Scientist: The target is a DUF2283 domain-containing protein from Flavobacteriales: MKKKSLVLKLSDNSEVGYLYLPNHPGIGVKGASVKQLPIQKLIKGYKGADIYFDFNDKDELIGIEVLD

The starting nanobody, numbered sequentially, is: QVQLQESGGGLVQAGGSLRLSCAASGGTSSINSMGWFRQAPGKEREFVAASSWILEETYYADSVRGRFTISRDNAKNTVYLEMNSLKPEDTAVYYCAASRRLMILLGDESTYAFWGQGTQVTVSS

A model of the two together, with the target as the first chain:
Amino acid sequence: MKKKSLVLKLSDNSEVGYLYLPNHPGIGVKGASVKQLPIQKLIKGYKGADIYFDFNDKDELIGIEVLD
Amino acid sequence: QVQLQESGGGLVQAGGSLRLSCAASGGTSSINSMGWFRQAPGKEREFVAASSWILEETYYADSVRGRFTISRDNAKNTVYLEMNSLKPEDTAVYYCAASRRLMILLGDESTYAFWGQGTQVTVSS
């Protein structure tokens, strides 16, 4: 089995969520994310919730964080 | 406004131990991760340890791995740094920091929105 499930973790007040994409090595795997980019670096003039994109050491997107 | 209060700093001999505490107050429901940084005189502030409790992850700088332990109380309002086998090189002001983020990167201070005033740890030979 090579593909992981899509998993969403929410903060206790549901104001912050972290989405593990299927290619993430799994919950609790330390050091999987080595770079984070805010959505503003990718979309000029972005308006909306704060969003961060997590990348592994191969520049593959593995996680997404959304803040209320 | 979230406020962070460090305690437990002091003077200790090399090889000794200290336990730092950081108590958070004032709207703490927005805090999802906490960590420790330190700054020695003339050096840049550096990452020490962090915990993200929703993701159940802990992180340590290589220089402290195996000697320092970060932990948290059940109320999620206090984080601890247990420092063992202390060396003179551990001498620094230690800062507690807190973040709204669930996923934190080591050493990236920009993810931390709230900071304490620091507590001095001095390790003598």

Colleague: Every structure and outcome here is computed rather than measured.

Scientist: How do I54->F and R100->V fare together? The binder's I54 touches target S11, and its R100 touches target L67.

Colleague: Predicted binding is impaired. F54 spreads over target K9, L10, S11, G17 and Y18, but V100 hardly reaches L67. Binder L55 loses target K9 and Y20, so the ring may displace its neighbor.

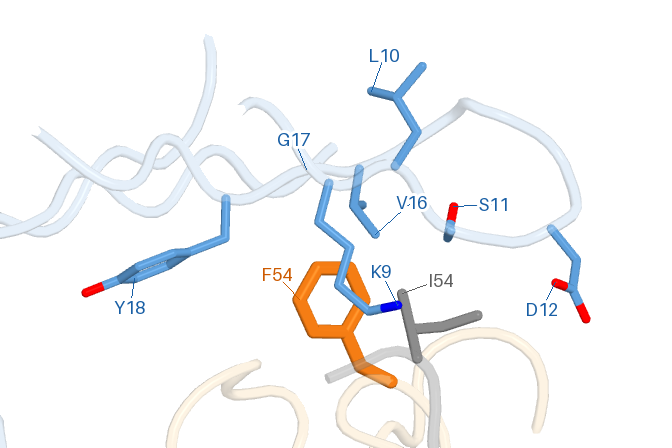
I54->F near target K9, S11 and Y18, with old side chains gray, new ones orange and target residues blue. Here and below, any dashes link polar atoms that lie close in one sampled model; the description keeps to bonds found in a majority of the models.

Scientist: Does R100->I with L102->H raise, lower or preserve predicted binding? R100 meets target L67, while L102 lies against target S11, V16, G17 and Y18.

Colleague: It lowers predicted binding sharply, leaving no reliable pose. Polar histidine may suit that largely nonpolar patch poorly, though either mutation could be responsible.

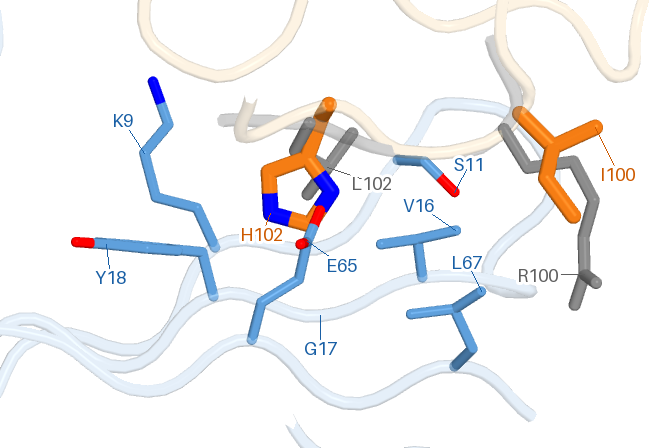
L102->H and R100->I near target V16, Y18 and L67.

Scientist: Is R101->M with I104->S expected to bind worse than our template, the best design so far? R101 rests on target Y52, E65 and L67, hydrogen-bonding to Q36 and salt-bridging E65. I104 has no lasting contact.

Colleague: No, it is predicted to bind about the same. M101 loses both polar bonds but keeps the packing, suggesting that a long, flexible chain matters more than charge.

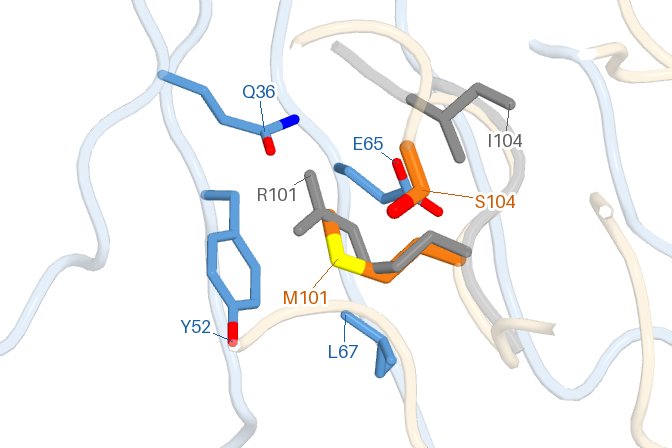
R101->M and I104->S, with target Q36, Y52, E65 and L67.

Scientist: Would dropping L55->W with L105->I mean missing a better predicted binder? L55 touches target K9 and Y20, and L105 touches target S33, K35 and Q36.

Colleague: No, predicted binding falls steeply, and no convincing pose emerges. Tryptophan may be too bulky, although the branching of I105 could also contribute.

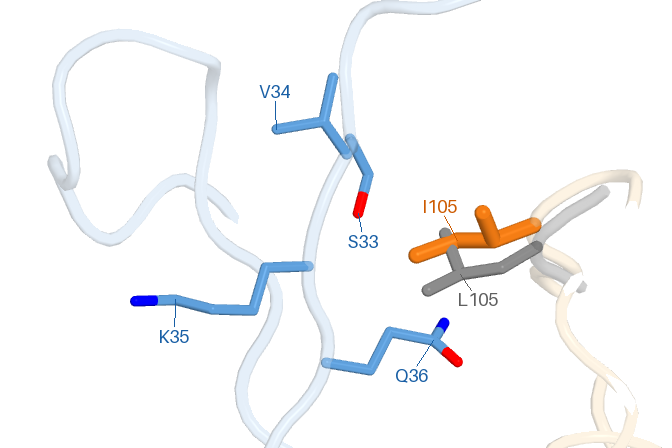
L105->I beside target S33, K35 and Q36.

Scientist: Is M103->S with L105->S an improvement or a liability? M103 leans on target Y18, its backbone bonding to Q36 and E65. L105 covers target S33, K35 and Q36.

Colleague: A predicted improvement, and it becomes the template. S103 keeps Y18 and the E65 backbone bond while hydrogen-bonding to target Q36 and D54. S105 also bonds to Q36. Small hydroxyl side chains probably suit this polar patch.

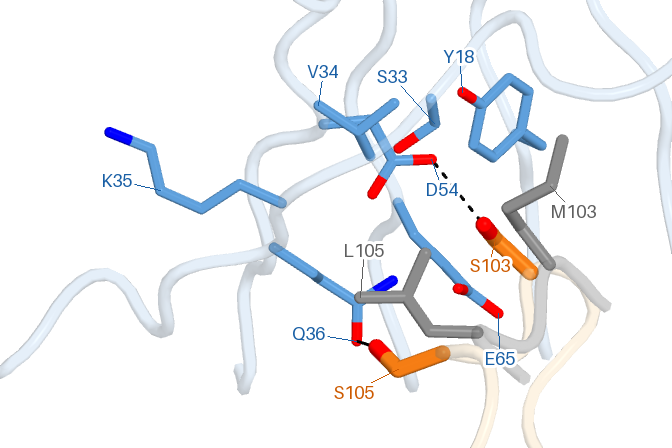
M103->S and L105->S near target Y18, Q36, D54 and E65.

Scientist: Is modelled binding enhanced by N32->S, L55->W and L102->V? N32 grazes target S11, D12 and V16. L55 contacts target K9, Y18, Y20 and G28, and L102 contacts target S11, V16, G17 and E65.

Colleague: No, the prediction is greatly diminished binding, without a dependable pose. Tryptophan is again suspect, but shorter valine might also underfill the leucine's site.

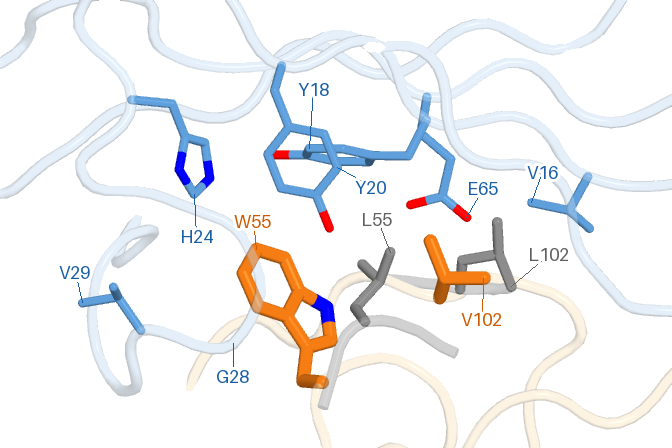
L55->W and L102->V among target V16, Y18 and Y20.

Scientist: What about E57->I with S105->P? E57 has no stable contact in this template, and S105 hydrogen-bonds to target Q36.

Colleague: Predicted binding is unchanged, so the template stays. I57 reaches target G28, and P105 rests against Q36. The serine's hydrogen bond seems dispensable.

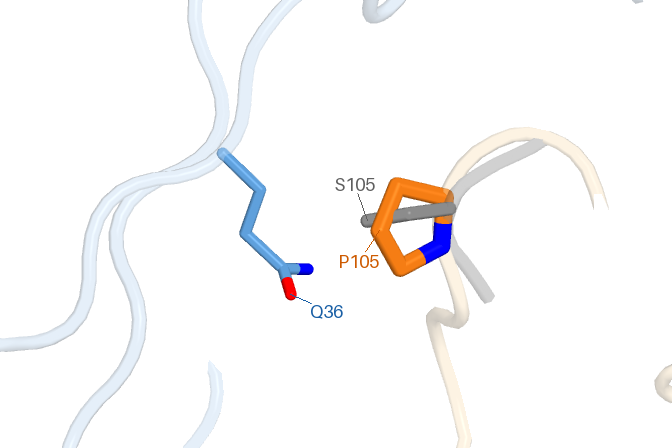
S105->P beside target Q36.

Scientist: Which way do R101->Y and S103->A move computed binding? R101 engages target Q36, Y52, E65 and L67. S103 touches target Y18 and bonds to Q36, D54 and E65.

Colleague: Far down, in the model. Both keep their packing, but only the backbone bond from 103 to E65 survives among their polar links. Since methionine was tolerated at 101, the rigid ring or missing hydroxyl seems likelier to matter than lost charge.

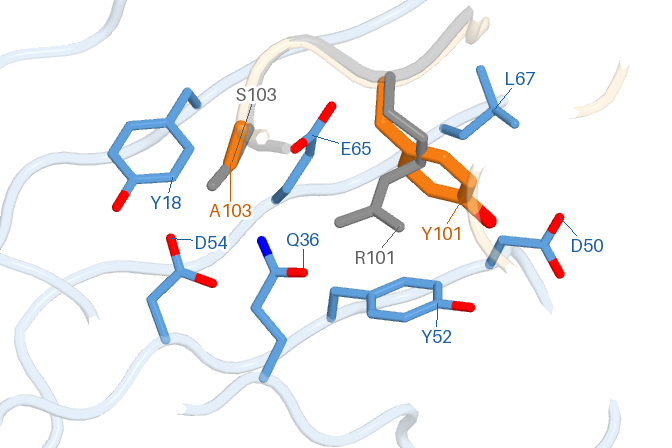
R101->Y and S103->A near target Q36, Y52, D54 and E65.

Scientist: Is S30->A with L55->Q predicted to bind worse than the template? S30 brushes target N13. L55 sits against target K9, Y18 and Y20, with a backbone bond to G28.

Colleague: Yes, it is expected to bind worse. A30 still only brushes N13. Q55 keeps Y18 and G28 but loses K9 and trades packing on Y20 for a hydrogen bond, perhaps a poor substitute for nonpolar contact.

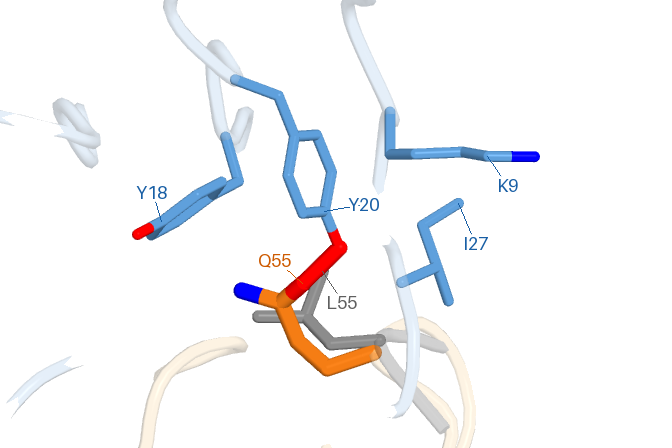
L55->Q near target K9, Y18 and Y20.

Scientist: Would we miss a better predicted binder by skipping I54->D, R100->K and S103->N? I54 skims target K9, L10 and D12, and R100 skims target V16. S103 contacts target Y18, Q36, D54 and E65.

Colleague: No, modelled binding declines severely. Binder D54 bonds to target D12's backbone but brings like charges together, a plausible penalty. N103 bonds to target Y18 and D54 while losing Q36, and K100 makes only glancing contacts.

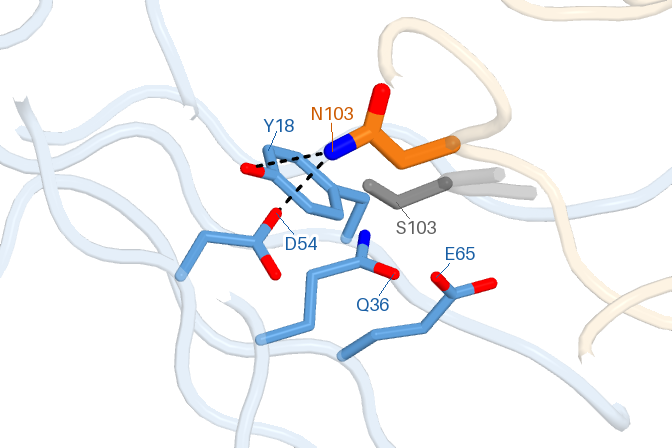
S103->N among target Y18, Q36, D54 and E65.

Scientist: Do E57->I, S105->P and Y112->F help or hurt? Neither E57 nor Y112 holds a steady contact, and S105 bonds to target Q36.

Colleague: They help predicted binding, and all three enter the template. I57 again meets target G28, and P105 meets Q36. That pair alone was neutral, which points to Y112->F, at least in this combination. F112 has no steady contact either, so the contacts leave the gain unexplained.

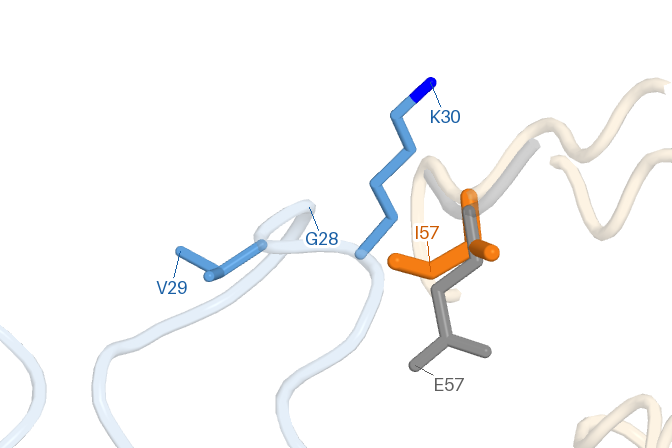
E57->I near target G28, V29 and K30.

Scientist: Do L55->F and R101->S enhance modelled binding? L55 contacts target Y18, Y20 and G28, and R101 contacts target Q36, Y52, E65 and L67.

Colleague: No, predicted binding is much weaker, with no trustworthy pose. The ring may crowd the target's tyrosines, and serine is probably too short to replace arginine's packing.

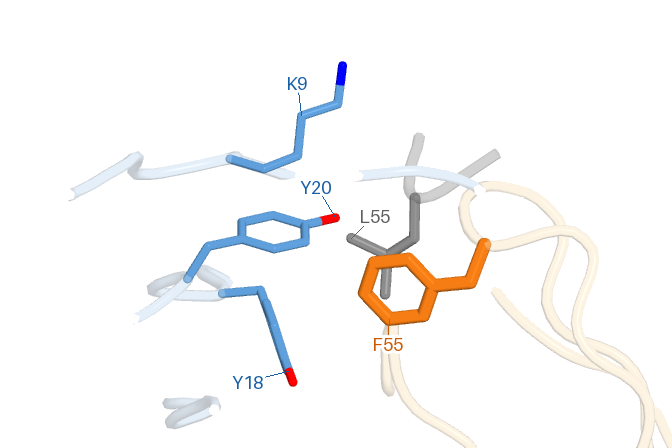
L55->F near target K9, Y18 and Y20.

Scientist: How would you characterise S29->A with S33->T? The backbone of S29 bonds to target N13, and binder S33 makes no regular contact.

Colleague: Predicted binding improves, making this the template. A29 keeps its bond, and T33 remains uninvolved. Binder S103 regains a hydrogen bond to target D54 while losing others, so the effect may be indirect.

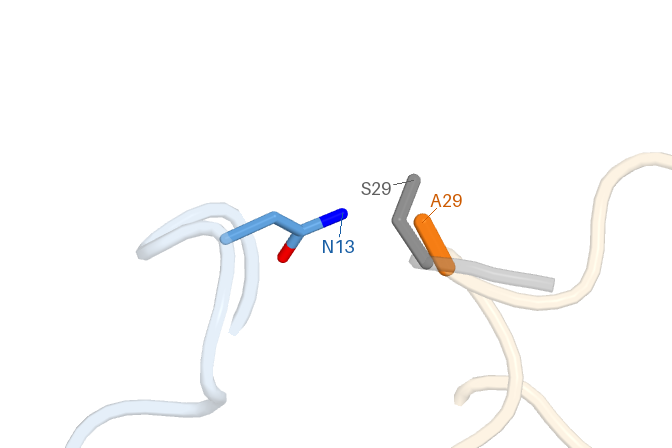
S29->A beside target N13.

Scientist: Do I57->V, R101->L and S103->Y raise or lower predicted binding? I57 touches target G28, R101 touches target Q36, Y52, E65 and L67, and S103 touches target Y18, Q36, D54 and E65.

Colleague: They are predicted to lower it greatly. V57 scarcely reaches G28, and L101 keeps only its packing. Y103 lies against target Y18, S33 and D54 but loses the bonds to Q36 and D54. Binder L55 loses target Y18 and G28, so the added bulk may shift the fit.

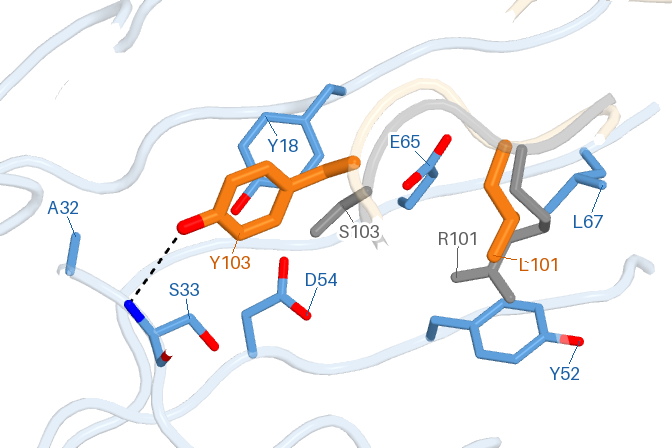
S103->Y and R101->L near target Y18, Y52, D54 and E65.

Scientist: Is R101->Q with L102->Y expected to bind worse than the template? R101 spans target Q36, Y52, E65 and L67. L102 rests on target V16, G17, Y18 and E65.

Colleague: Yes, far worse by prediction, and the pose is unresolved. Tyrosine may not fit where leucine does, though glutamine could share responsibility.

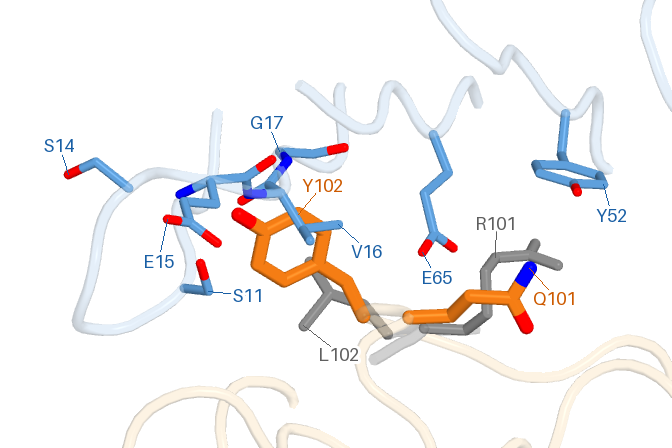
L102->Y and R101->Q laid onto the template's pose, near target V16, G17, Y52 and E65.

Scientist: Would discarding I54->L, R101->Q and S103->F cost us a better predicted binder? I54 touches target K9 and S11. R101 holds target Q36, Y52, E65 and L67, and S103 holds target Y18, Q36, D54 and E65.

Colleague: No, expected binding drops heavily. L54 contacts target K9, L10 and G17, but Q101 loses E65 and L67. F103 leaves Y18 for target S33, V34, Q36 and D54, bonding only to E65. These new contacts apparently cannot replace the old ones.

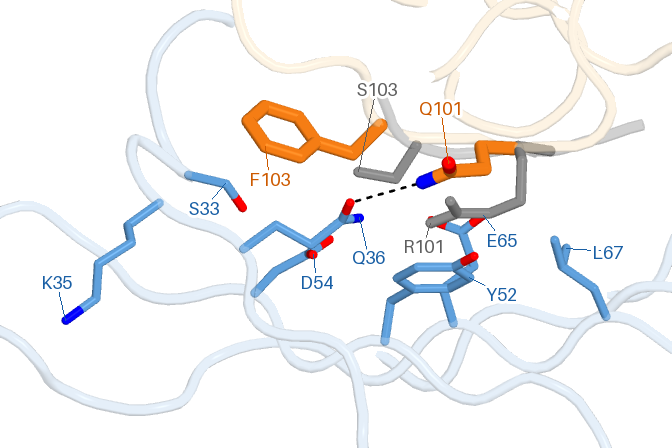
S103->F and R101->Q near target Q36, Y52, D54 and E65.

Scientist: Which design comes out best?

Colleague: The one carrying S29->A, S33->T, E57->I, M103->S, L105->P and Y112->F. It has a confidently modelled interface and far better predicted binding than the start: QVQLQESGGGLVQAGGSLRLSCAASGGTASINTMGWFRQAPGKEREFVAASSWILEITYYADSVRGRFTISRDNAKNTVYLEMNSLKPEDTAVYYCAASRRLSIPLGDESTFAFWGQGTQVTVSS

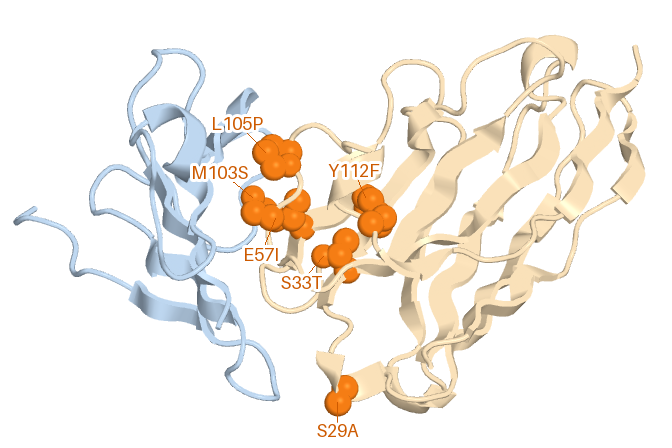
The final complex, with the target pale blue, the binder pale orange and changed side chains as orange spheres.

Scientist: What does this target want from a binder?

Colleague: The predictions favor a CDR3 lying against the target's strands, with the backbone of binder 102 and 103 bonded to target E65. They favor long, flexible arginine or methionine at 101 over target Y52 and L67, leucine at 102 against target V16 to Y18, and serine at 103 near target Q36 and D54. Serine or proline suits 105.

In CDR2, they favor leucine at 55 against target Y18 and Y20, with isoleucines at 54 and 57. They disfavor aromatic rings at 54, 55 and 101 to 103, and an acid near target D12. Because the mutations came in groups, these individual preferences remain inferences.